The binder covered a loop-rich surface of a bacterial copper amine oxidase, where methionine, leucine, proline and cysteine side chains lay among charged residues and exposed backbone.

Target sequence: MTVHRHPSCGCCGGWVQHMRQAGFPVNVVNVDDVMTPKRRLGVPDTQASCHTTEVAGYVVEGHVPAGDIQRLLRERPAARGLVLPGMPLGSPGMEVADGRRQAYTVQLLGHDGRLSTFQHHPASAGKRSPAR

The starting design was an 84-residue minibinder: DEEEEELVREFLEYLKERVREELGLDVEATAEREGDFWLATARAKDDPDIVLEAAFMFIPNSRYVNVELYDEDGEKVMTVIWRR

Folding the sequences together gives this model.
């Protein structure tokens, strides 16, 4: 897979490590304008995140979990790819110390630009600090 | 570091304005560094049960910042786009 990111994007680095740990070979391309690869690959502005990935002819926008990408490649739907806008806490590369996760939905971006649900990831409360 | 802290302060003021405009809430806003990103917390002044949070970062040479605010249940409430 090829990941387009700005060099200052630290959480993109965490996402790249997550992809490599899941067994994806990753080539990182540094870009000055993160919107350039999004326009080329057909990512809507409303779905934009901090990095944009190309894998097996699909676009993957944002902090999409490796499991969703693996399912995408197994099912091979007729689509442009997967999108996850912003930087949801608890998504890969966006982990926080208490382990909480915000709810987020990875959506399938059709060739016509329509979105449909690919995978919902529910919110999860953070762990309490252990009793001292 | 000092320049980034100034950007954080500017963003927090902008965030308070957007929350007032979009949700009708007066909030106090603070931010903490969480590794590679910042985490903003906005608390309603008149209702302590209303807490919103947003992760954000500064990307040089890009004026696009898509910042989404989430409630205590982890559900998205609004989107803020901050252009520098």
């Amino acid at each position: 897979m090829t990941v387009h990111r700005h060099p200052s994007c630290g959480c993109c680095g965490g996402w790249v490590q997550h992809m490599r740990q899941a067994g994806f070979p990753v080539n990182v391309v540094n870009v000055d304008d993160v919107m350039t690869p999004k326009r080329r690959l057909g990512v809507p502005d409303t779905q934009a995140s901090c990095h944009t990935t190309e894998v097996a002819g699909y676009v993957v926008e944002g902090h999409v979990p490796a499991g969703d990408i693996q399912r995408l490649l197994r099912e091979r739907p007729a689509a442009r790819g997967l999108v996850l806008p912003g930087m949801p806490l608890g998504s890969p590369g966006m982990e926080v110390a208490d382990g909480r996760r915000q709810a987020y939905t990875v959506q399938l971006l059709g060739h016509d630009g329509r979105l449909s649900t690919f995978q919902h990831h529910p919110a999860s409360a953070g762990k309490r600090s252990p009793a001292r | 570091d000092e320049e980034e802290e100034e950007l954080v302060r500017e963003f927090l003021e902008y965030l308070k304005e957007r929350v007032r405009e979009e949700l009708g809430l007066d909030v106090e806003a603070t931010a903490e560094r969480e590794g590679d990103f910042w985490l903003a917390t906005a608390r309603a002044k008149d209702d302590p049960d209303i807490v919103l949070e947003a992760a954000f970062m500064f990307i040089p040479n890009s004026r696009y910042v898509n910042v989404e605010l989430y409630d205590e249940d982890g559900e998205k409430v609004m989107t803020v786009i901050w252009r520098r």

On its strands, F37 and A55 rested against target L89, E53 formed a salt bridge with target R100, and N66 hydrogen-bonded to the backbone of target A48. A loop carrying M57, I59 and P60 reached target M87, V34 and H6. All structures and binding effects described here came from computation rather than experiment. Each mutant was made from, and compared with, the best design so far, called the reference.

In the computational screen, F37V, M57F, P60T and N66K together were predicted to weaken binding greatly. The binder shifted: V37 met target M87 instead of L89 and M94, F57 left target C9 and C11 for S49 and C50, and T60 only grazed target H6. K66 bonded to the backbone of target T46 instead of A48. Losing the ring at 37 may have contributed.

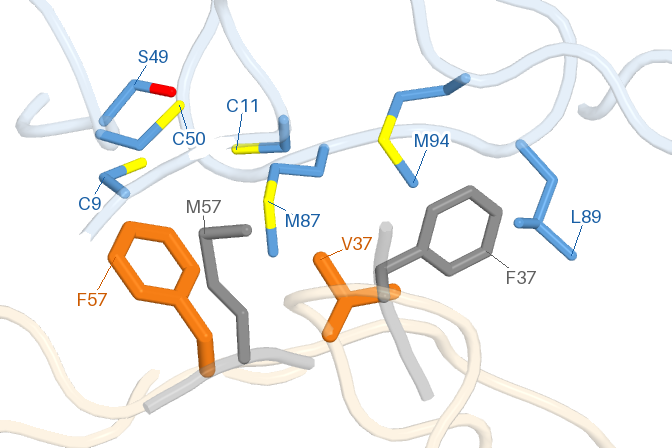
M57F and F37V are shown near target C50, M87 and L89, with old side chains gray, new ones orange and target residues blue. In every panel, a dashed line is a polar contact in that particular model; the discussion ignores those that don't recur across predictions.

Following F37R, F56W, N66M and E68R, the binder was expected to bind far less tightly. R37 bonded to the backbone of target M94 and E95 but left L89, while W56 remained peripheral. M66 and R68 both touched target P85, but methionine could not replace asparagine's hydrogen bond. The new contacts apparently did not repay these losses.

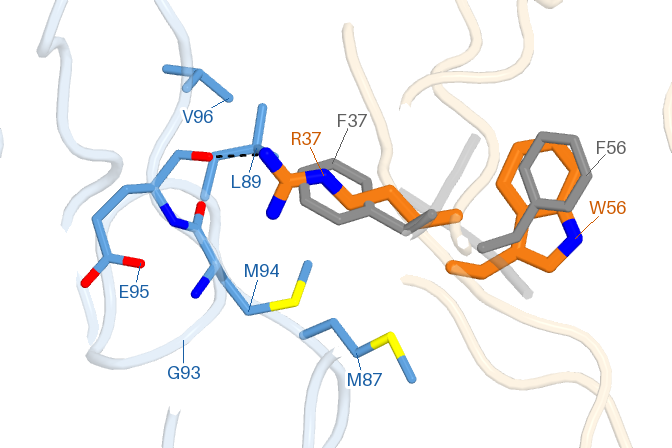
F37R and F56W are shown with target M87, L89, M94 and E95.

For the A55I, N61V, Y64L and E68S mutant, predicted affinity fell. L64 traded target M35 and A48 for D45, V61 met target D33, and S68 made no lasting contact. I55 still touched target L89 while binder F37 no longer did, suggesting that the larger side chain crowded its neighbor.

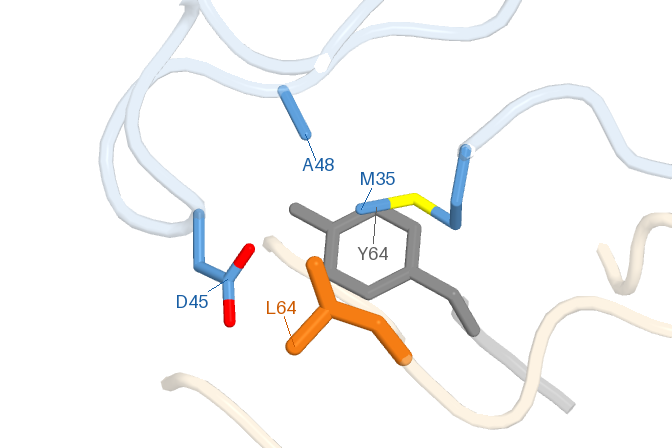
Y64L is shown with target M35, D45 and A48.

The computed verdict on E68Q was improved binding. Glutamate had only brushed target P85 and G86, whereas glutamine settled against P85. A neutral amide of similar size is probably easier to bury beside proline than a carboxylate. This mutant became the reference.

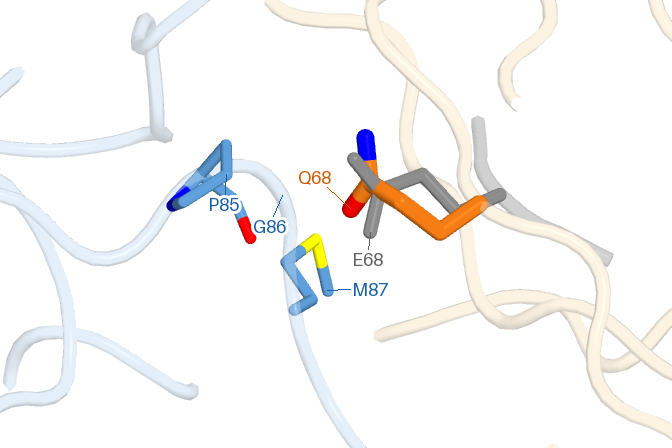
E68Q is shown with target P85, G86 and M87.

The binder was next altered by D36H, which left its modelled grip about the same. Both loop side chains lay against target G10, suggesting that this contact did not require a negative charge. The mutation was not kept.

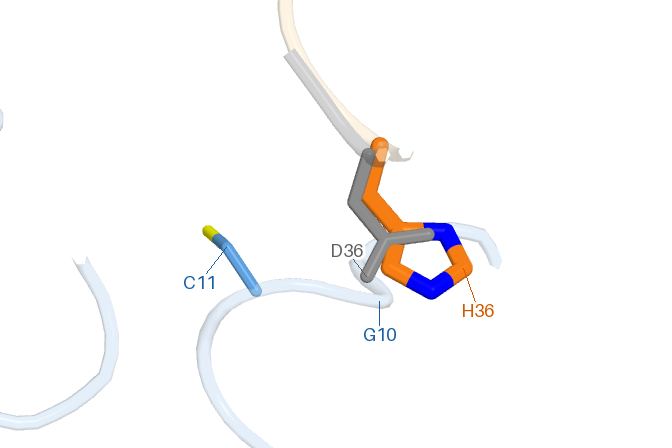
D36H is shown with target G10 and C11.

When E34H, L39D, P60Y and S62I were introduced, the prediction was impaired binding. Y60 retained target H6, I62 pressed against target V34, and H34 stayed outside the interface. D39 lost a glancing contact with target L89. These contacts did not clearly explain the decline, although aspartate generally suits a strand poorly.

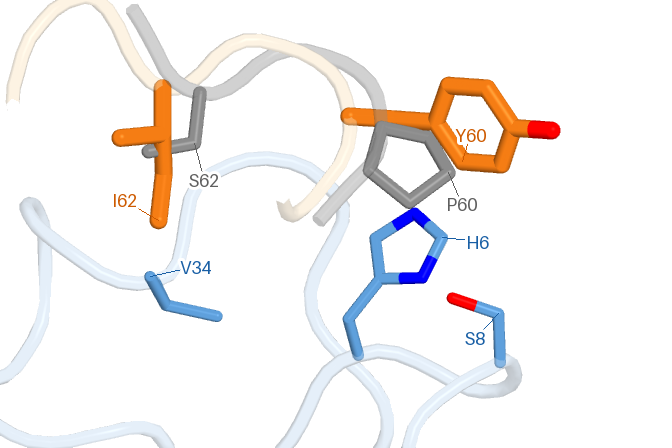
P60Y and S62I are shown with target H6, S8 and V34.

In the screen, N61K was predicted to leave binding essentially unchanged. Asparagine had skimmed target D32 and D33, and lysine found no stable partner despite its complementary charge. The reference stood.

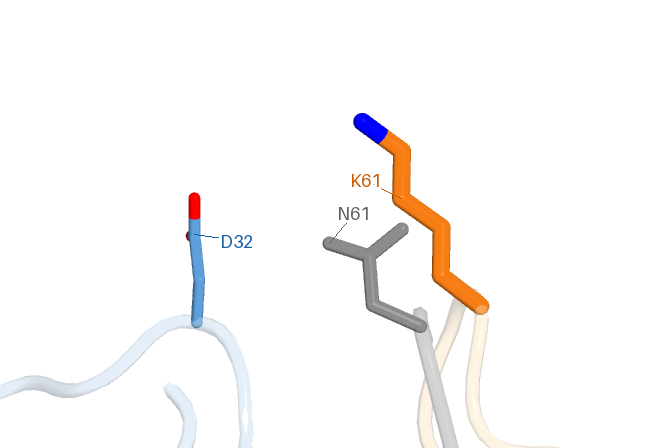
N61K is shown with target D32.

After D36A, F56R, I59Y and R83L, much weaker binding was expected. I59 had fitted against target H6, V34 and C50, but the bulkier tyrosine kept only H6, and L83 gave up a salt bridge to target D45. Either loss could have mattered. A36 added target C11, while R56 remained marginal.

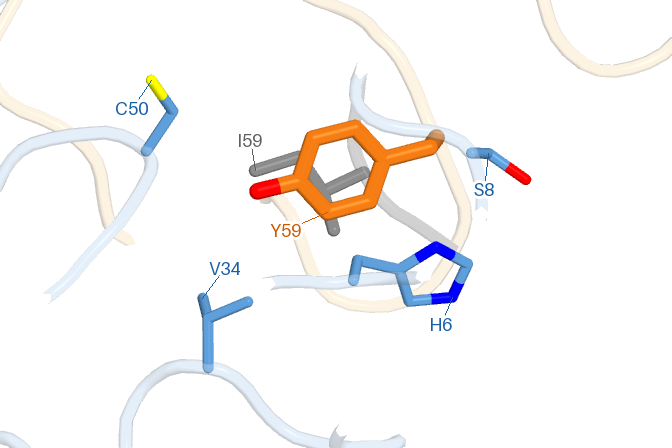
I59Y is shown with target H6, V34 and C50.

For the F37Y mutant, computed affinity stayed roughly level, and the reference was retained. Tyrosine covered target M87, L89 and M94 as phenylalanine had, so the shared ring seemed to matter more than the hydroxyl.

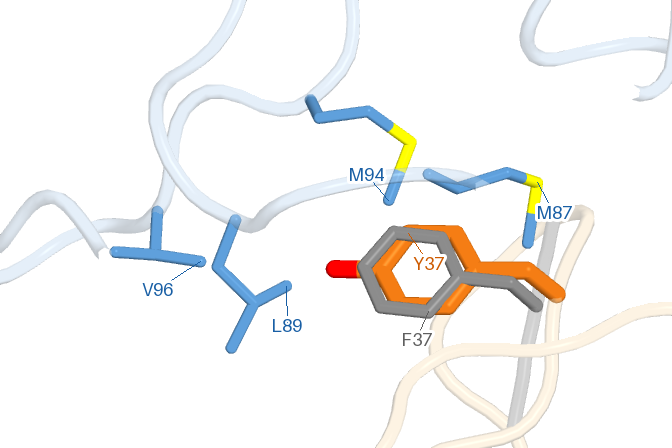
F37Y is shown with target M87, L89 and M94.

The predicted verdict on D49G, I59N, N66E and Q68V was much worse binding. Polar N59 hydrogen-bonded to target H6 but abandoned V34 and C50. N66 in the reference bonded to the backbone of target T46 and A48, whereas E66 kept only the latter. The shorter V68 scarcely reached target P85, and G49 lay outside the interface. Several losses probably accumulated.

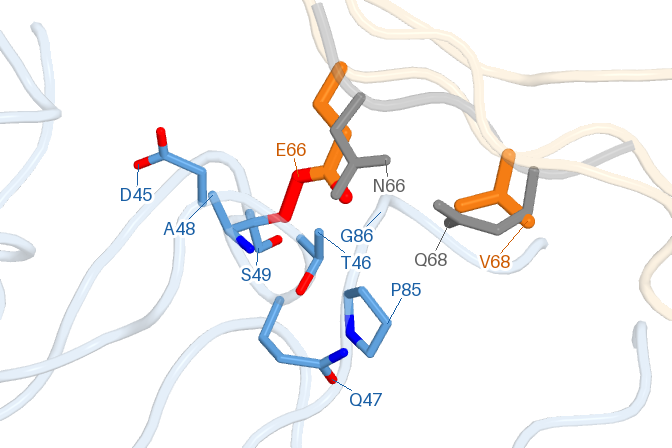
N66E and Q68V are shown with target T46, A48 and P85.

Altering the binder by D36H, M57I, I59L and N61K tightened its modelled grip. K61 now formed a salt bridge with target D32, and H36 stayed on target G10. I57 kept target M87 but not C9, while L59 kept target H6 and V34 but not C50. Since D36H and N61K had each been neutral alone, the aliphatic replacements may have repositioned the loop so that lysine could pair. All four mutations entered the reference.

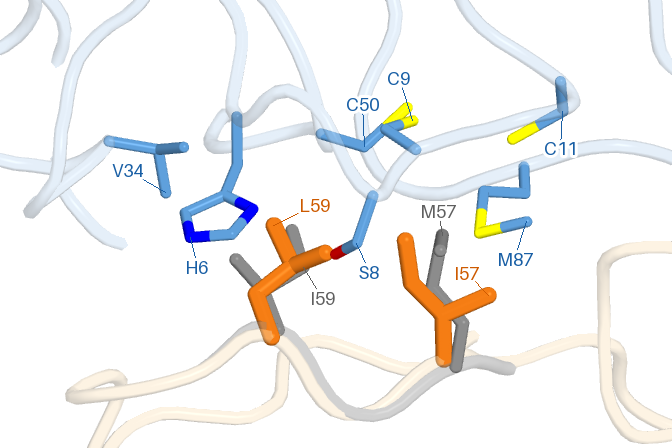
I59L and M57I are shown with target H6, V34, C50 and M87.

With F37L introduced, the prediction was severe impairment. Leucine held target M94 but lost M87 and L89, and binder E53 lost its hydrogen bond to target Q102. This single mutation suggested that hydrophobicity was insufficient, and that spanning the patch took a broad ring.

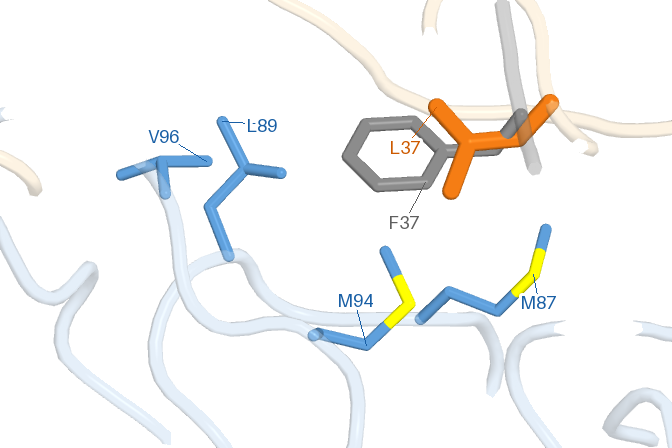
F37L is shown with target M87, L89 and M94.

The screen predicted that F37E, A55T, Y64K and G74I would weaken binding sharply. The mutant could not be placed reliably on the target, so its contacts were unknown. Plausible liabilities included a charge facing target M87, L89 and M94, and replacement of the glycine that bonded to the backbone of target A103.

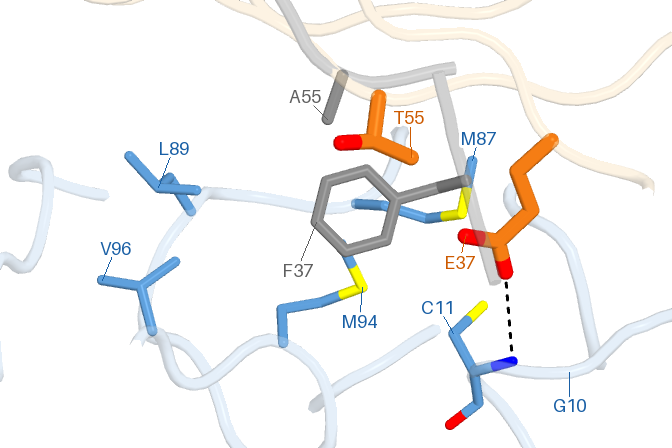
F37E and A55T are shown with target M87, L89 and M94.

Following H36L, E53Q, K61H and N66W, the binder was expected to hold far less tightly. W66 spread across target V34, M35, K38, A48 and S49 but forfeited asparagine's backbone hydrogen bonds. Q53 and H61 lost the salt bridges to target R100 and D32, while L36 stayed on target G10. Broader packing apparently could not replace specific polar pairing.

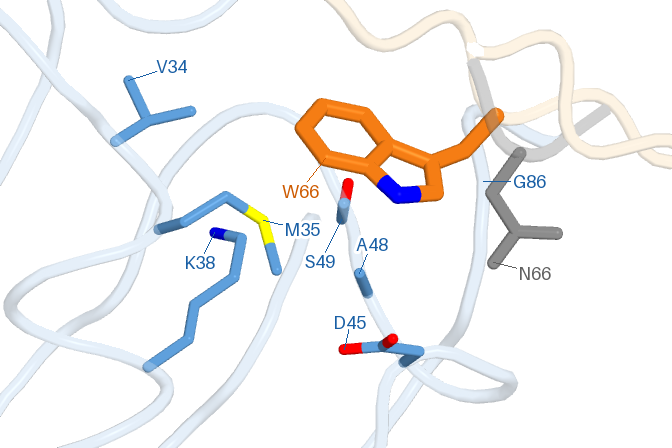
N66W is shown with target V34, M35, K38 and A48.

For the G35K, F37Y, I57K and Y64A mutant, predicted affinity dropped. Y37 preserved the ring's contacts and K35 made no steady ones. K57 brought a charged side chain against target M87, A64 lost tyrosine's hold on target M35, D45 and A48, and binder R83 lost its salt bridge. Because F37Y had been neutral alone, positions 57 and 64 were the likelier causes.

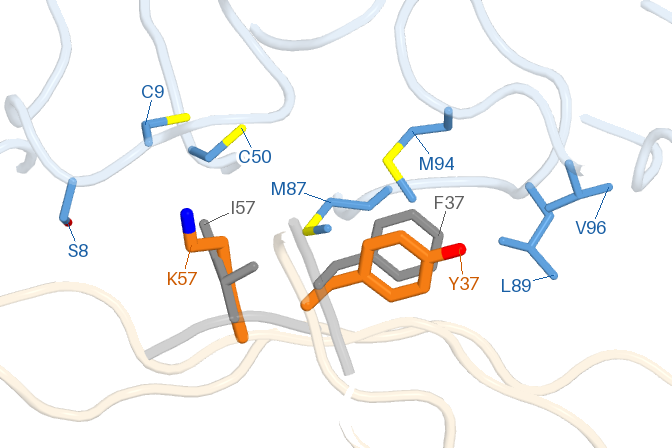
F37Y and I57K are shown with target C50, M87, L89 and M94.

The computed verdict on E2P, F37Y, V67A and Y70F was greatly improved binding. F70 kept target Q102 and added P88, a suitable partner for a nonpolar ring. Y37 covered the same patch as before, and neither P2 nor A67 engaged the target. Elsewhere, binder I57 and L59 gained target C50 and binder P60 made a backbone hydrogen bond with target V34, although L59 left target H6 and Y64 left target M35. No single mutation could be credited, and all four were carried forward.

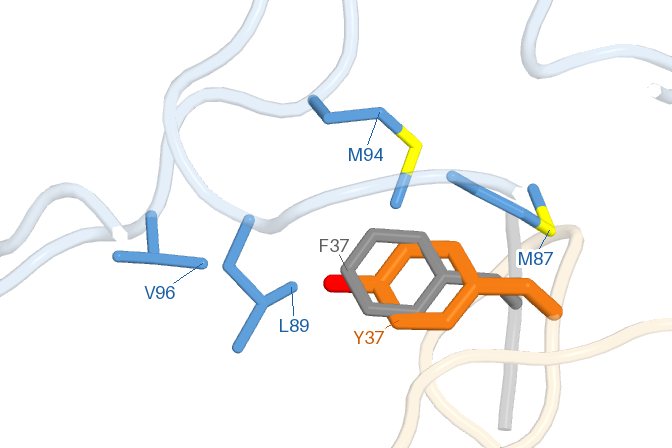
F37Y is shown with target M87, L89, M94 and V96.

Altering the binder by K61N loosened its predicted grip. Asparagine bonded to the backbone of target D32 and still touched D33, but the salt bridge vanished, as did the contacts of binder P60 with target V34. Given its earlier neutrality, lysine seemed useful only when the surrounding loop allowed it to pair. K61 was retained.

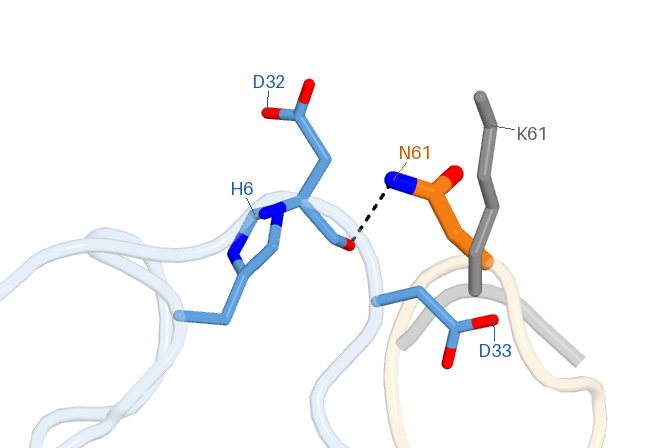
K61N is shown with target H6, D32 and D33.

The best design carried E2P, D36H, F37Y, M57I, I59L, N61K, V67A, E68Q and Y70F. Its interface was modelled with confidence, and it was predicted to bind far better than the start.

Final sequence: DPEEEELVREFLEYLKERVREELGLDVEATAEREGHYWLATARAKDDPDIVLEAAFIFLPKSRYVNAQLFDEDGEKVMTVIWRR

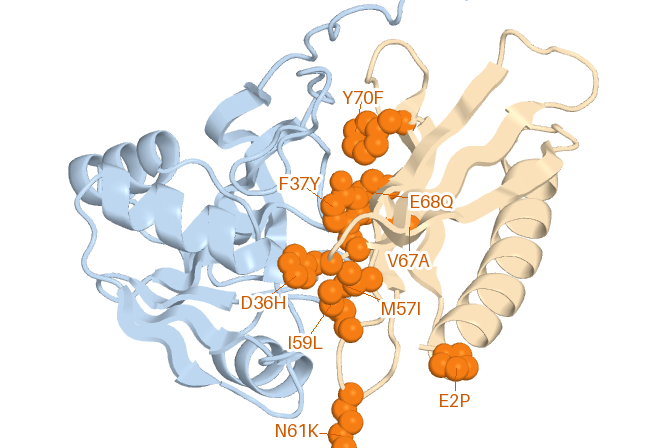
The final complex is shown with the target pale blue, the binder pale orange and side chains that differ from the start as orange spheres.

The predictions favored a binder with phenylalanine or tyrosine at 37, spanning target M87, L89 and M94, and with neutral glutamine at 68 against target P85. They also favored lysine at 61 when it could reach target D32. Evidence from combined mutations was less direct, but supported aliphatic residues at 57 and 59 near target M87, C50 and V34, a small residue at 55, and phenylalanine at 70 beside target P88. It also supported keeping binder E53 for target R100, N66 for the target backbone, and Y64 and R83 for target D45. The clearest thing to avoid was a nonaromatic residue at 37. Mutants with tyrosine or asparagine at 59, or with polar anchors exchanged for hydrophobic bulk, were also predicted to bind less well.